The target was the CRISPR-associated protein Csx3 from Cyanobacteriota: MNSGWSVTTPEQFVEAVQEIEAQLVGSLPILINGRGPVWGYGMLLHAAHPSPAIATYDPRLGYVIVQTHDERFQLGKTIHLS

The starting binder was an antibody Fv: VH: QVQLQESGPGLVKPSETLSLTCTVSGGSGSISDDDWGWIRQPPGKGLEWIGSIYSSGSTDYNPSLKSRVTISVDTSKNQFSLKMNSMTAADTAVYYCAREAYTVAPGFIPFLLPYFDYWGQGTLVTVSS VL: QSALTQPPSVSGAPGQRVAISCTGSSANTGGYFVAHWYQQLPRTAPKLLIYGGSNRPSGVPDRFSGSQSGTSASLVITGLQPEDEADYFCQSYDSSTETLVFGTGTKVTVL

Folding the sequences together gives this model.
Amino acid sequence: MNSGWSVTTPEQFVEAVQEIEAQLVGSLPILINGRGPVWGYGMLLHAAHPSPAIATYDPRLGYVIVQTHDERFQLGKTIHLS
Amino acid sequence: QVQLQESGPGLVKPSETLSLTCTVSGGSGSISDDDWGWIRQPPGKGLEWIGSIYSSGSTDYNPSLKSRVTISVDTSKNQFSLKMNSMTAADTAVYYCAREAYTVAPGFIPFLLPYFDYWGQGTLVTVSS
Amino acid sequence: QSALTQPPSVSGAPGQRVAISCTGSSANTGGYFVAHWYQQLPRTAPKLLIYGGSNRPSGVPDRFSGSQSGTSASLVITGLQPEDEADYFCQSYDSSTETLVFGTGTKVTVL
Repeated sequence: MNSGWSVTTPEQFVEAVQEIEAQLVGSLPILINGRGPVWGYGMLLHAAHPSPAIATYDPRLGYVIVQTHDERFQLGKTIHLS
Repeated sequence: QVQLQESGPGLVKPSETLSLTCTVSGGSGSISDDDWGWIRQPPGKGLEWIGSIYSSGSTDYNPSLKSRVTISVDTSKNQFSLKMNSMTAADTAVYYCAREAYTVAPGFIPFLLPYFDYWGQGTLVTVSS
Repeated sequence: QSALTQPPSVSGAPGQRVAISCTGSSANTGGYFVAHWYQQLPRTAPKLLIYGGSNRPSGVPDRFSGSQSGTSASLVITGLQPEDEADYFCQSYDSSTETLVFGTGTKVTVL
């Protein structure tokens, strides 16, 4: 984000996601990590929905599949980072 | 422009409870629409995150402090507060309140990153008998 | 909980370039380390200087820049000025402990 504004509102977060949107889609699963507002995770999931699968990080469980269009990946199962 | 001001006692006796309040002004909405944090800095030392309170009402605390810390919001006064029990000399520090903000970092894993975009000026709390 | 590693001090003459490193674990960011940076002038509160690795808030001079390489982030000050003499802290987020983590701090001295 190069606007000089803080990313504290949903509108500003949409802009931040748009700047990286090409990186959120592709032929491989998208892994999402970090801490932010629930609606921010929602916006990232929405932007990444064309990908084969999406997983979000849980510190106890690891990356949990929360969306999938690909039979290799099942909702609620985990993805290992190697 | 958002402004934050810490208030509370500058001196606390060992084993007693610290109670600090942060008054927020200059914003366009309710304090409950934003996320807030408390950070401390022992004299001459680095910064330590104490905890955060979110617009949902949920809280997160530093694992090393969580048994002694409570953060709360009073929306009618545009204030949020820190209570820390069982104070010791090691808790002597400047205490800051701050607004928590977020960005997304690019990379092979998109990463949501919290930070603090506005800080109060800080208040020194000394724990002494 | 672990602090992010920074050199204790760096120094430079006016007009020179200084760089401050901040090292964290790749687990904090899933293999790519990104940090925020704060400037703390003497006897003042920290002030946000860089967020998201390289973004400058309005009012921060362009002689301050942030970058990353592998598991390390860097703050660079070019054209060093006397008013840049301060403590600088990096900060990130450790997902495994769910903790906001600050760096150990770096004192910049202008010679």

Binder residues carry the prefix H: (heavy chain) or L: (light chain), and target residues carry none. Numbering is sequential along each chain. All structures and binding outcomes here came from a model, and none was measured.

At the outset, the long CDR-H3 loop lay against the target strand around Leu31 and Asn33 and reached helical residues including Phe13, Ile20 and Leu44. Arg35, in the loop after that strand, formed salt bridges with H:Asp60 and H:Glu100. The light chain touched Gly4 and Trp5 near the amino terminus, as well as Tyr57 and Pro59. Each mutant was made from, and compared with, the best design so far, called the reference.

The first mutant carried H:p.Asp34Gln, at a CDR-H1 position with no stable target contact. Computed binding went up, and it became the reference. The glutamine found no lasting partner either. Elsewhere, H:Gly107 gained a backbone hydrogen bond to Gln23 and L:Ser58 lost one to Gly4, so any benefit was probably indirect.

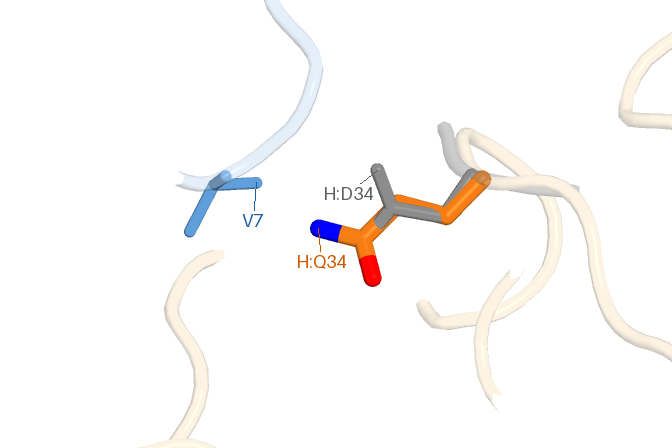
H:p.Asp34Gln near Val7, with the old side chain gray, the new one orange and target residues blue. These views use one predicted model apiece and draw its polar contacts as dashes; the text goes by what most predictions agree on, which may be fewer bonds.

H:p.Leu112Lys, H:p.Leu113Pro and H:p.Asp117Pro were combined in CDR-H3. H:Leu112 had packed against Phe13, Tyr41 and Leu44 and paired its backbone with Asn33 and Arg35, while the other two only grazed the target. Predicted affinity was far lower, and no reliable pose emerged. Burying a charge among hydrophobic residues and constraining the backbone with prolines were both plausible causes.

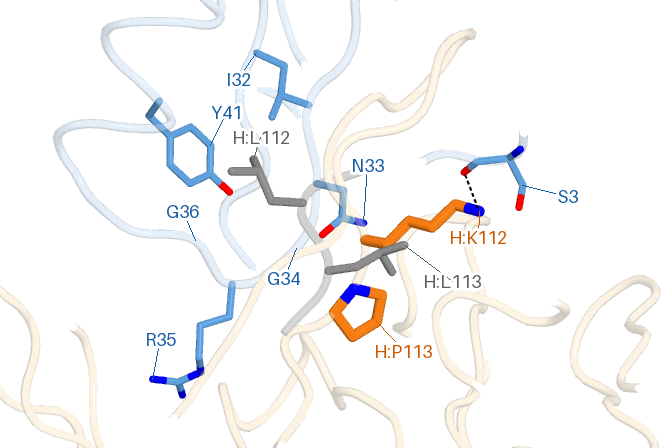
H:p.Leu112Lys and H:p.Leu113Pro beside target residues Ile32 to Gly36 and Tyr41.

Next came H:p.Arg99Lys, H:p.Ile109Val and H:p.Pro110Tyr. The arginine had touched Val7, the isoleucine Leu31 and Ile32, and the proline Leu24, Ile30 and the Asn33 backbone. This mutant was inferior by the score and could not be placed with confidence. Tyrosine may have been too bulky, although no change was tested separately.

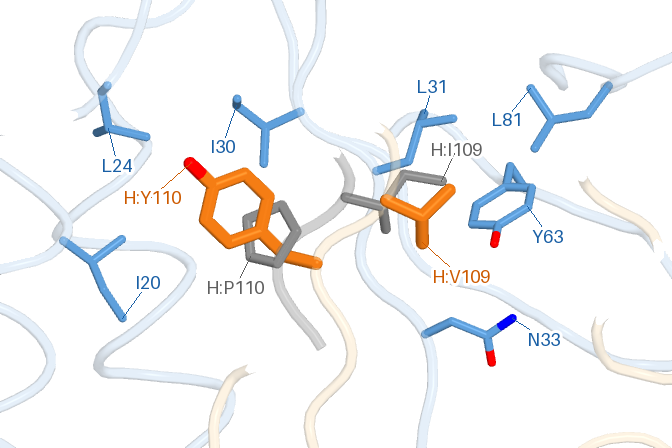
H:p.Pro110Tyr and H:p.Ile109Val with Leu24, Ile30, Leu31 and Asn33.

L:p.Ser95Arg replaced a CDR-L3 serine that hydrogen-bonded to Asn33 and rested on Tyr57. Computed binding went down sharply. The pose was uncertain, but the long side chain may not have fitted this arrangement of the interface.

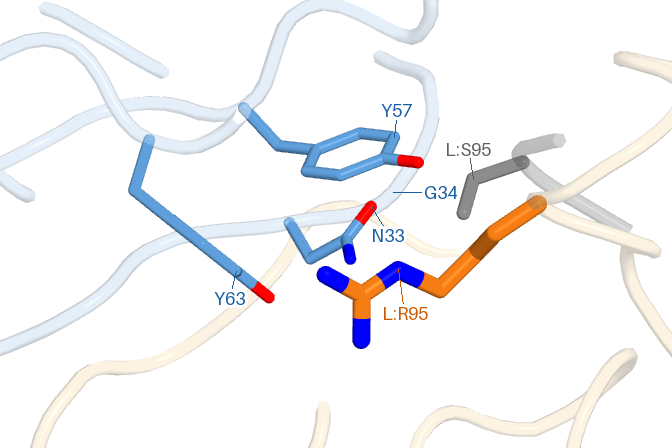
L:p.Ser95Arg, superimposed on the earlier pose, near Asn33, Gly34 and Tyr57.

H:p.Asp117Leu altered a residue that now only brushed Ser6, Val7 and Thr8. It was predicted to be tolerated, without displacing the reference. Leucine packed against Thr8, and the charge at this peripheral position appeared dispensable.

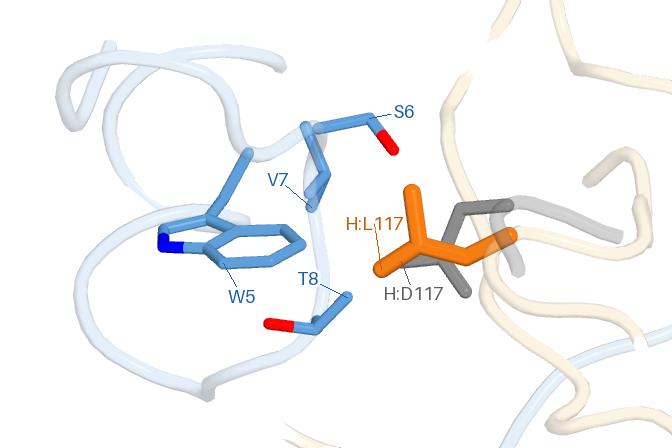
H:p.Asp117Leu alongside target residues Trp5 to Thr8.

H:p.Pro110Ile addressed, on its own, the proline lying against Leu24 and Ile30 and backbone-bonded to Asn33. Predicted affinity was much higher, making this the reference. Isoleucine packed against Ile20 and Leu24, kept the Asn33 bond and added a backbone hydrogen bond to Leu31. Unlike proline, it has an amide hydrogen to offer a strand edge, and its branched side chain probably suited the hydrophobic surface.

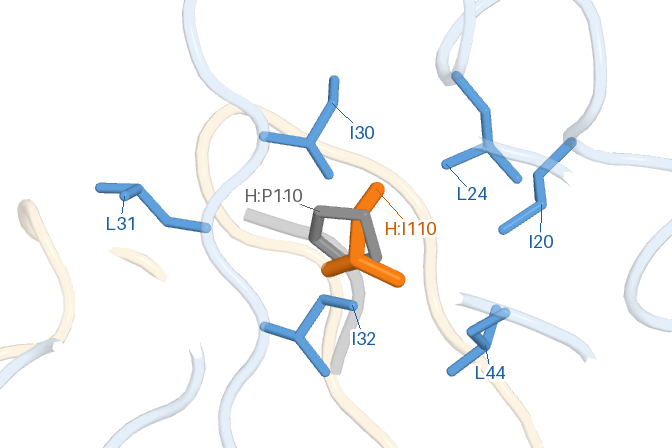
H:p.Pro110Ile among Ile20, Leu24, Ile30, Leu31 and Leu44.

L:p.Ser95Arg was tried again in this background, where the serine still engaged Asn33 and Tyr57. The mutant was markedly inferior by the score and again lacked a dependable pose. Isoleucine at H:110 had apparently not helped to accommodate the arginine.

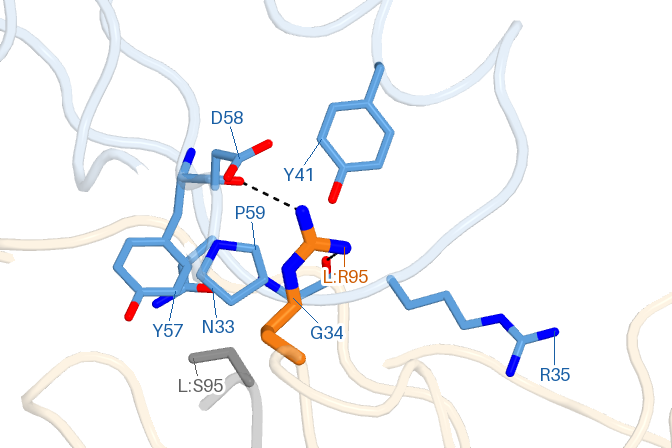
L:p.Ser95Arg near Asn33, Arg35, Tyr57 and Pro59.

The same L:p.Ser95Arg was then joined by H:p.Tyr54Gly, which removed a CDR-H2 ring lying on Arg35, and L:p.Leu100Arg, at a position then without steady contact. The combination was predicted to be highly damaging. In a shifted pose, L:Arg95 hydrogen-bonded to Asn33 and the Tyr57 backbone, while H:Gly54 had no steady contact. L:Arg100 sat close to Arg35, where repulsion between like charges may have contributed.

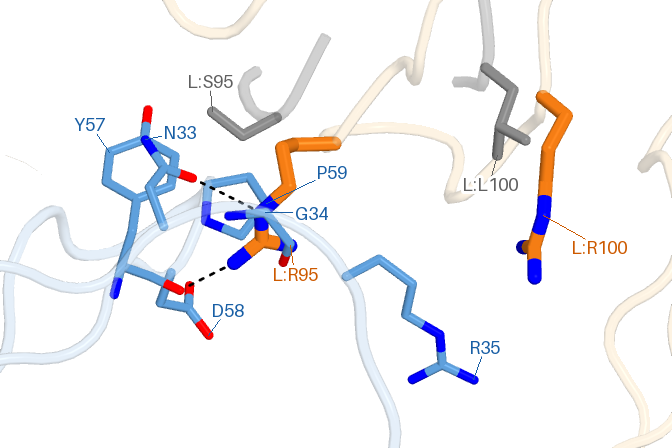
L:p.Ser95Arg and L:p.Leu100Arg with Asn33, Arg35, Tyr57 and Pro59.

Another mutant combined H:p.Tyr54Gly and L:p.Ser95Arg with H:p.Thr103Phe, replacing a CDR-H3 threonine that only skimmed Phe13. Computed binding went up, and all three changes entered the reference. The pose shifted: H:Phe103 packed against Gly4 and Trp5, H:Gln34 reached Thr8 and Thr9, and H:Val104 left Ala16, Ile20 and Leu44. L:Arg95 bonded to Asn33 and the Tyr57 backbone, as it had in the preceding mutant, so those bonds alone could not explain the gain. The new aromatic packing may have helped, but the credit belonged to the combination.

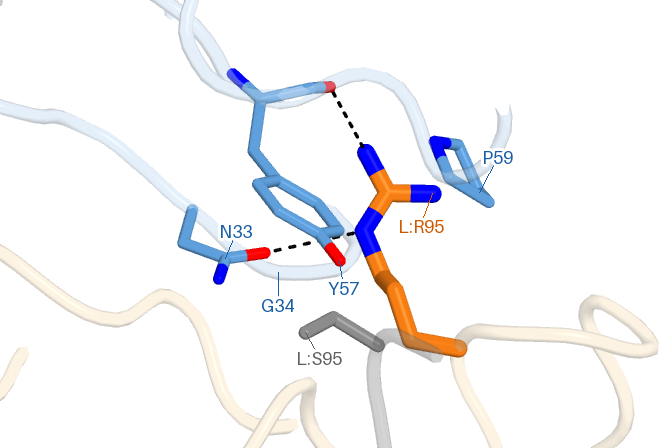
L:p.Ser95Arg with Asn33, Gly34, Tyr57 and Pro59.

L:p.Tyr51Asp, L:p.Arg95Lys and L:p.Leu100Arg followed. The framework tyrosine had brushed Ser6, the arginine had engaged Asn33 and Tyr57, and the leucine now lay against Arg35. Predicted affinity was essentially unchanged, and the reference stood. L:Asp51 hydrogen-bonded to Ser6 and L:Lys95 to the Gly34 backbone. L:Arg100 again approached Arg35, which lost its salt bridge to H:Glu100. Gains may have offset losses, so the nearby positive charge was not always prohibitive.

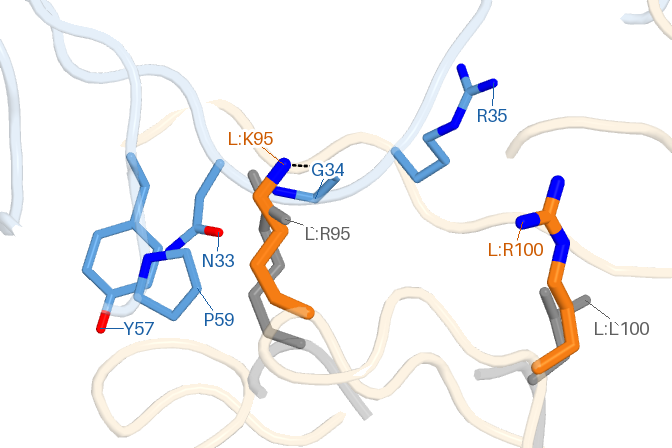
L:p.Arg95Lys and L:p.Leu100Arg near Asn33, Gly34, Arg35 and Tyr57.

H:p.Ile110Ser put a small polar residue where isoleucine now packed against Ile30 and Leu44. Computed binding went down steeply. Serine kept the backbone bonds to Leu31 and Asn33 but lost the packing, suggesting that strand pairing was insufficient without a hydrophobic side chain.

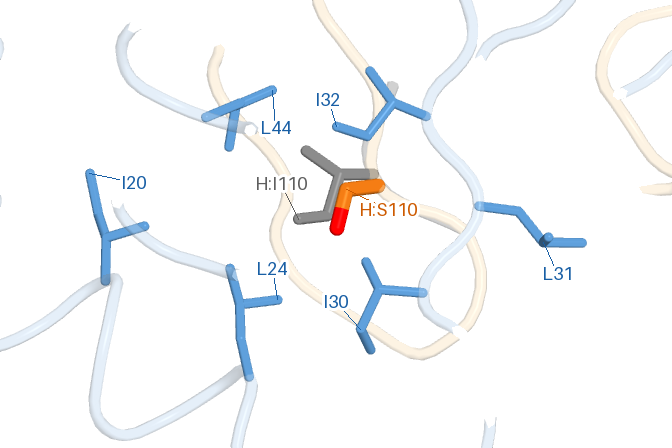
H:p.Ile110Ser facing Ile20, Leu24, Ile30 and Leu44.

H:p.Phe111Tyr added a hydroxyl to the ring resting on Asn33. The mutant was level with the reference by the score and was not retained. Tyrosine made the same contact, and its hydroxyl seemed to add nothing.

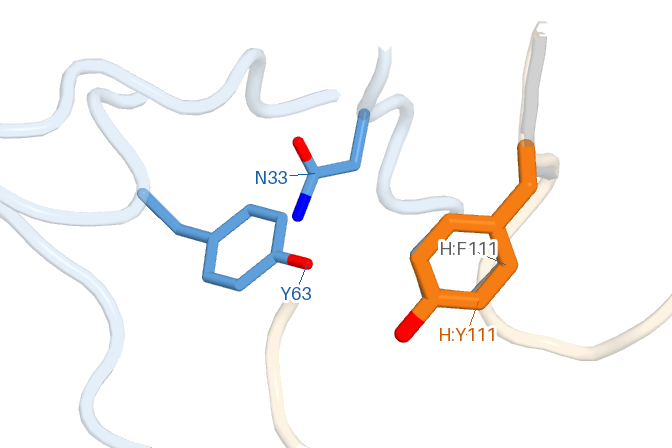
H:p.Phe111Tyr beside Asn33 and Tyr63.

In CDR-H1, H:p.Asp35Trp enlarged a residue in marginal contact with Pro37. Predicted affinity was much lower. Tryptophan only grazed Arg35 and Pro37, and H:Leu112 lost contact with Gly34, which did little to explain so large a drop.

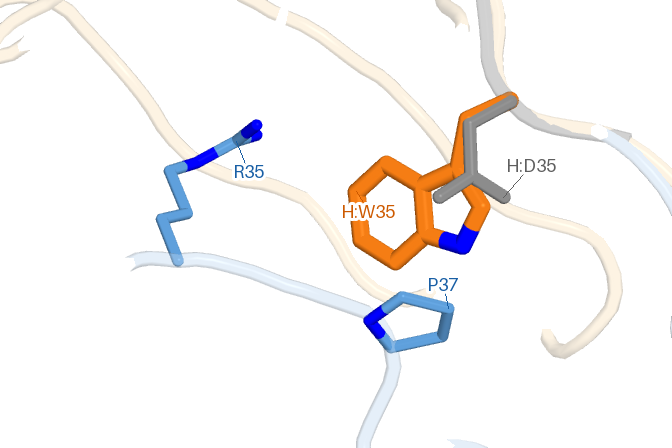
H:p.Asp35Trp near the target's Arg35 and Pro37.

H:p.Phe108Pro, H:p.Leu112Asn and L:p.Asn55Asp were made together. The phenylalanine had packed on and backbone-bonded to Leu31, the leucine had nestled among Phe13, Tyr41 and Leu44, and the asparagine had no steady partner. The set was predicted to be severely damaging. Both heavy-chain positions kept their backbone bonds, and L:Asp55 hydrogen-bonded to Ser3. The hydrophobic packing at H:108 and H:112 disappeared, however, which was the likeliest cause.

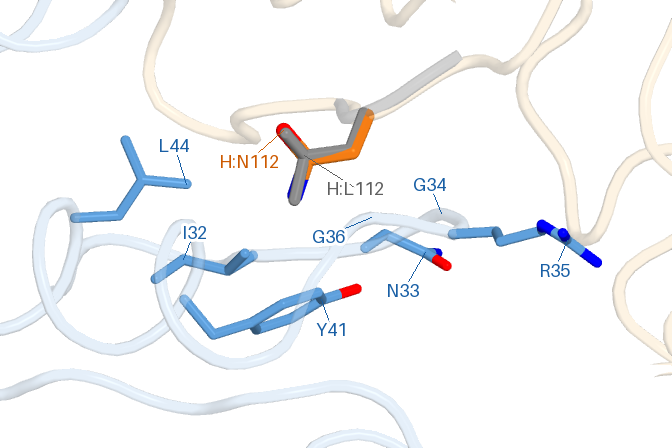
H:p.Leu112Asn with target residues Ile32 to Gly36, Tyr41 and Leu44.

H:p.Asp60Gln and H:p.Glu100Asn neutralized the salt-bridge partners of Arg35, while H:p.Pro106Ser replaced a proline lying on Ser3, Gly4 and Trp5. Computed binding went down a long way. H:Gln60 still hydrogen-bonded to Arg35, H:Asn100 lost contact, and H:Ser106 bonded to the Ser3 backbone. Neutral hydrogen bonds probably could not replace the charge pairing, though the proline's share remained unknown.

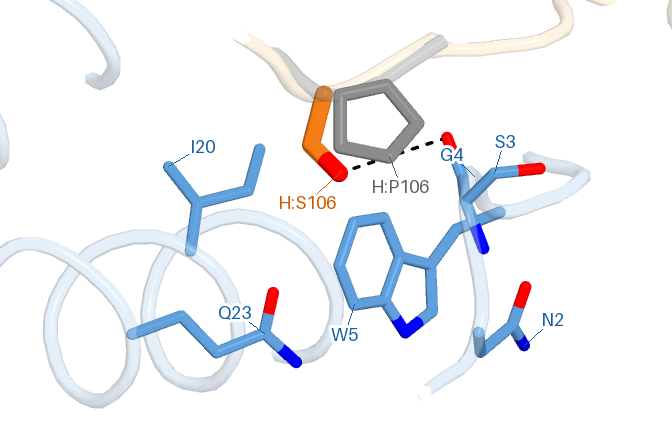
H:p.Pro106Ser near Ser3, Gly4 and Trp5.

H:p.Phe103Trp enlarged the ring that packed against Gly4 and Trp5. It was predicted to be tolerated, and the reference was kept. Tryptophan traded the Trp5 contact for packing and a hydrogen bond with Ser3, so either aromatic seemed adequate.

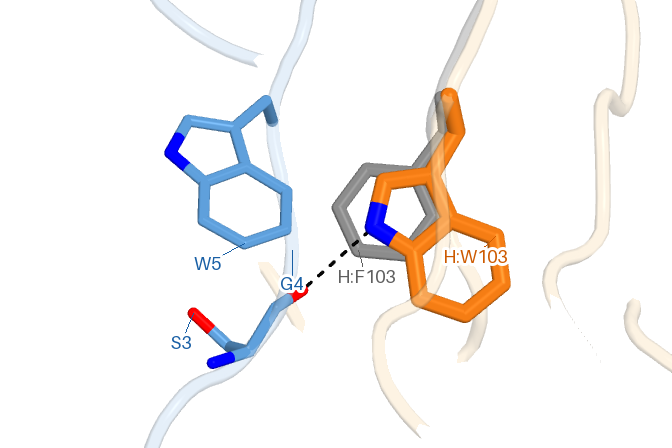
H:p.Phe103Trp alongside Ser3, Gly4 and Trp5.

H:p.Ser55Arg, H:p.Val104Thr and H:p.Tyr115Trp came next. The serine had hydrogen-bonded to Trp39, the tyrosine to Ser6, and the valine had backbone-bonded to Trp5 while packing against it and Phe13. This mutant was far inferior by the score. The pose moved and all those contacts vanished, leaving H:Thr104 just touching Ile20. The combined loss probably mattered, but could not be apportioned.

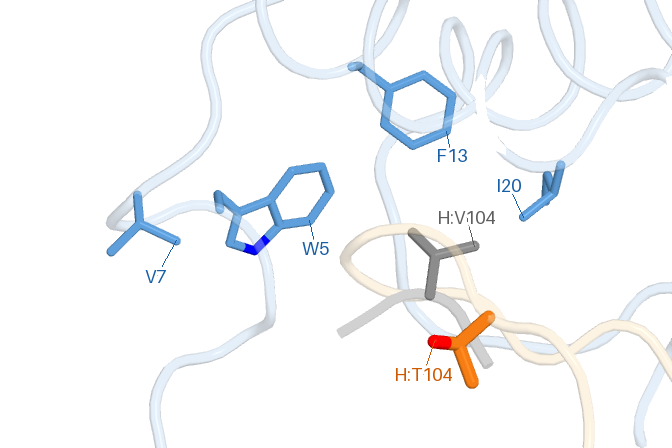
H:p.Val104Thr with Trp5, Val7, Phe13 and Ile20.

H:p.Asp117Val replaced an aspartate in faint contact with Thr8. Predicted affinity was lower. Valine made no stable contact, and H:Gln34 lost its packing against Thr8 and Thr9. Since leucine had been tolerated in an earlier background, branching close to the backbone may have mattered more than the loss of charge.

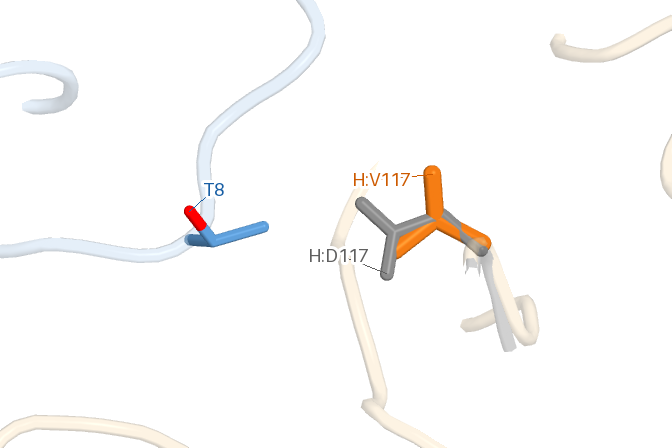
H:p.Asp117Val near Thr8.

The best design overall carried H:p.Asp34Gln, H:p.Tyr54Gly, H:p.Thr103Phe, H:p.Pro110Ile and L:p.Ser95Arg. Its interface was modelled with confidence, and its predicted affinity was far higher than that of the starting antibody.

Its sequence was: VH: QVQLQESGPGLVKPSETLSLTCTVSGGSGSISDQDWGWIRQPPGKGLEWIGSIGSSGSTDYNPSLKSRVTISVDTSKNQFSLKMNSMTAADTAVYYCAREAYFVAPGFIIFLLPYFDYWGQGTLVTVSS VL: QSALTQPPSVSGAPGQRVAISCTGSSANTGGYFVAHWYQQLPRTAPKLLIYGGSNRPSGVPDRFSGSQSGTSASLVITGLQPEDEADYFCQSYDRSTETLVFGTGTKVTVL

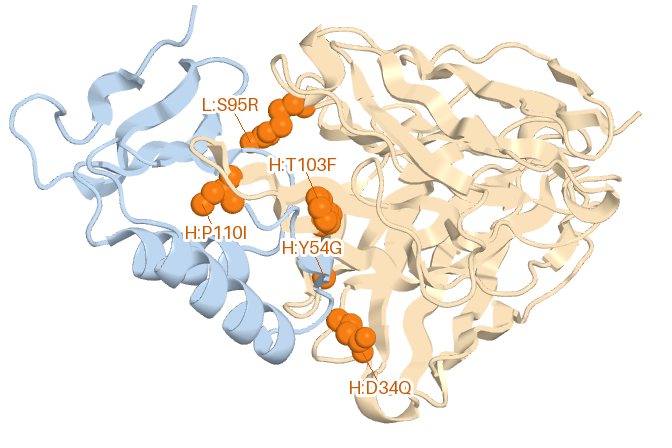
The final complex, with the target pale blue, the binder pale orange and side chains that differ from the start as orange spheres.

Taken together, the predictions favored a CDR-H3 that paired its backbone with Leu31, Asn33 and Arg35 while covering the adjoining hydrophobic surface. Isoleucine at H:110, against Ile30 and Leu44, had the clearest support. Evidence from combined changes favored keeping H:Leu112 against Phe13, Tyr41 and Leu44, H:Phe108 against Leu31, H:Val104 against Trp5, and acidic residues at H:60 and H:100 around Arg35. Either aromatic tested served at H:103 and H:111.

The changes to avoid, on these predictions, were polar replacements at the hydrophobic anchors, tryptophan at H:35 and valine at H:117. Arginine at L:95 was damaging alone and appeared in an improved mutant only alongside H:Gly54 and H:Phe103, so it was best treated as part of that set.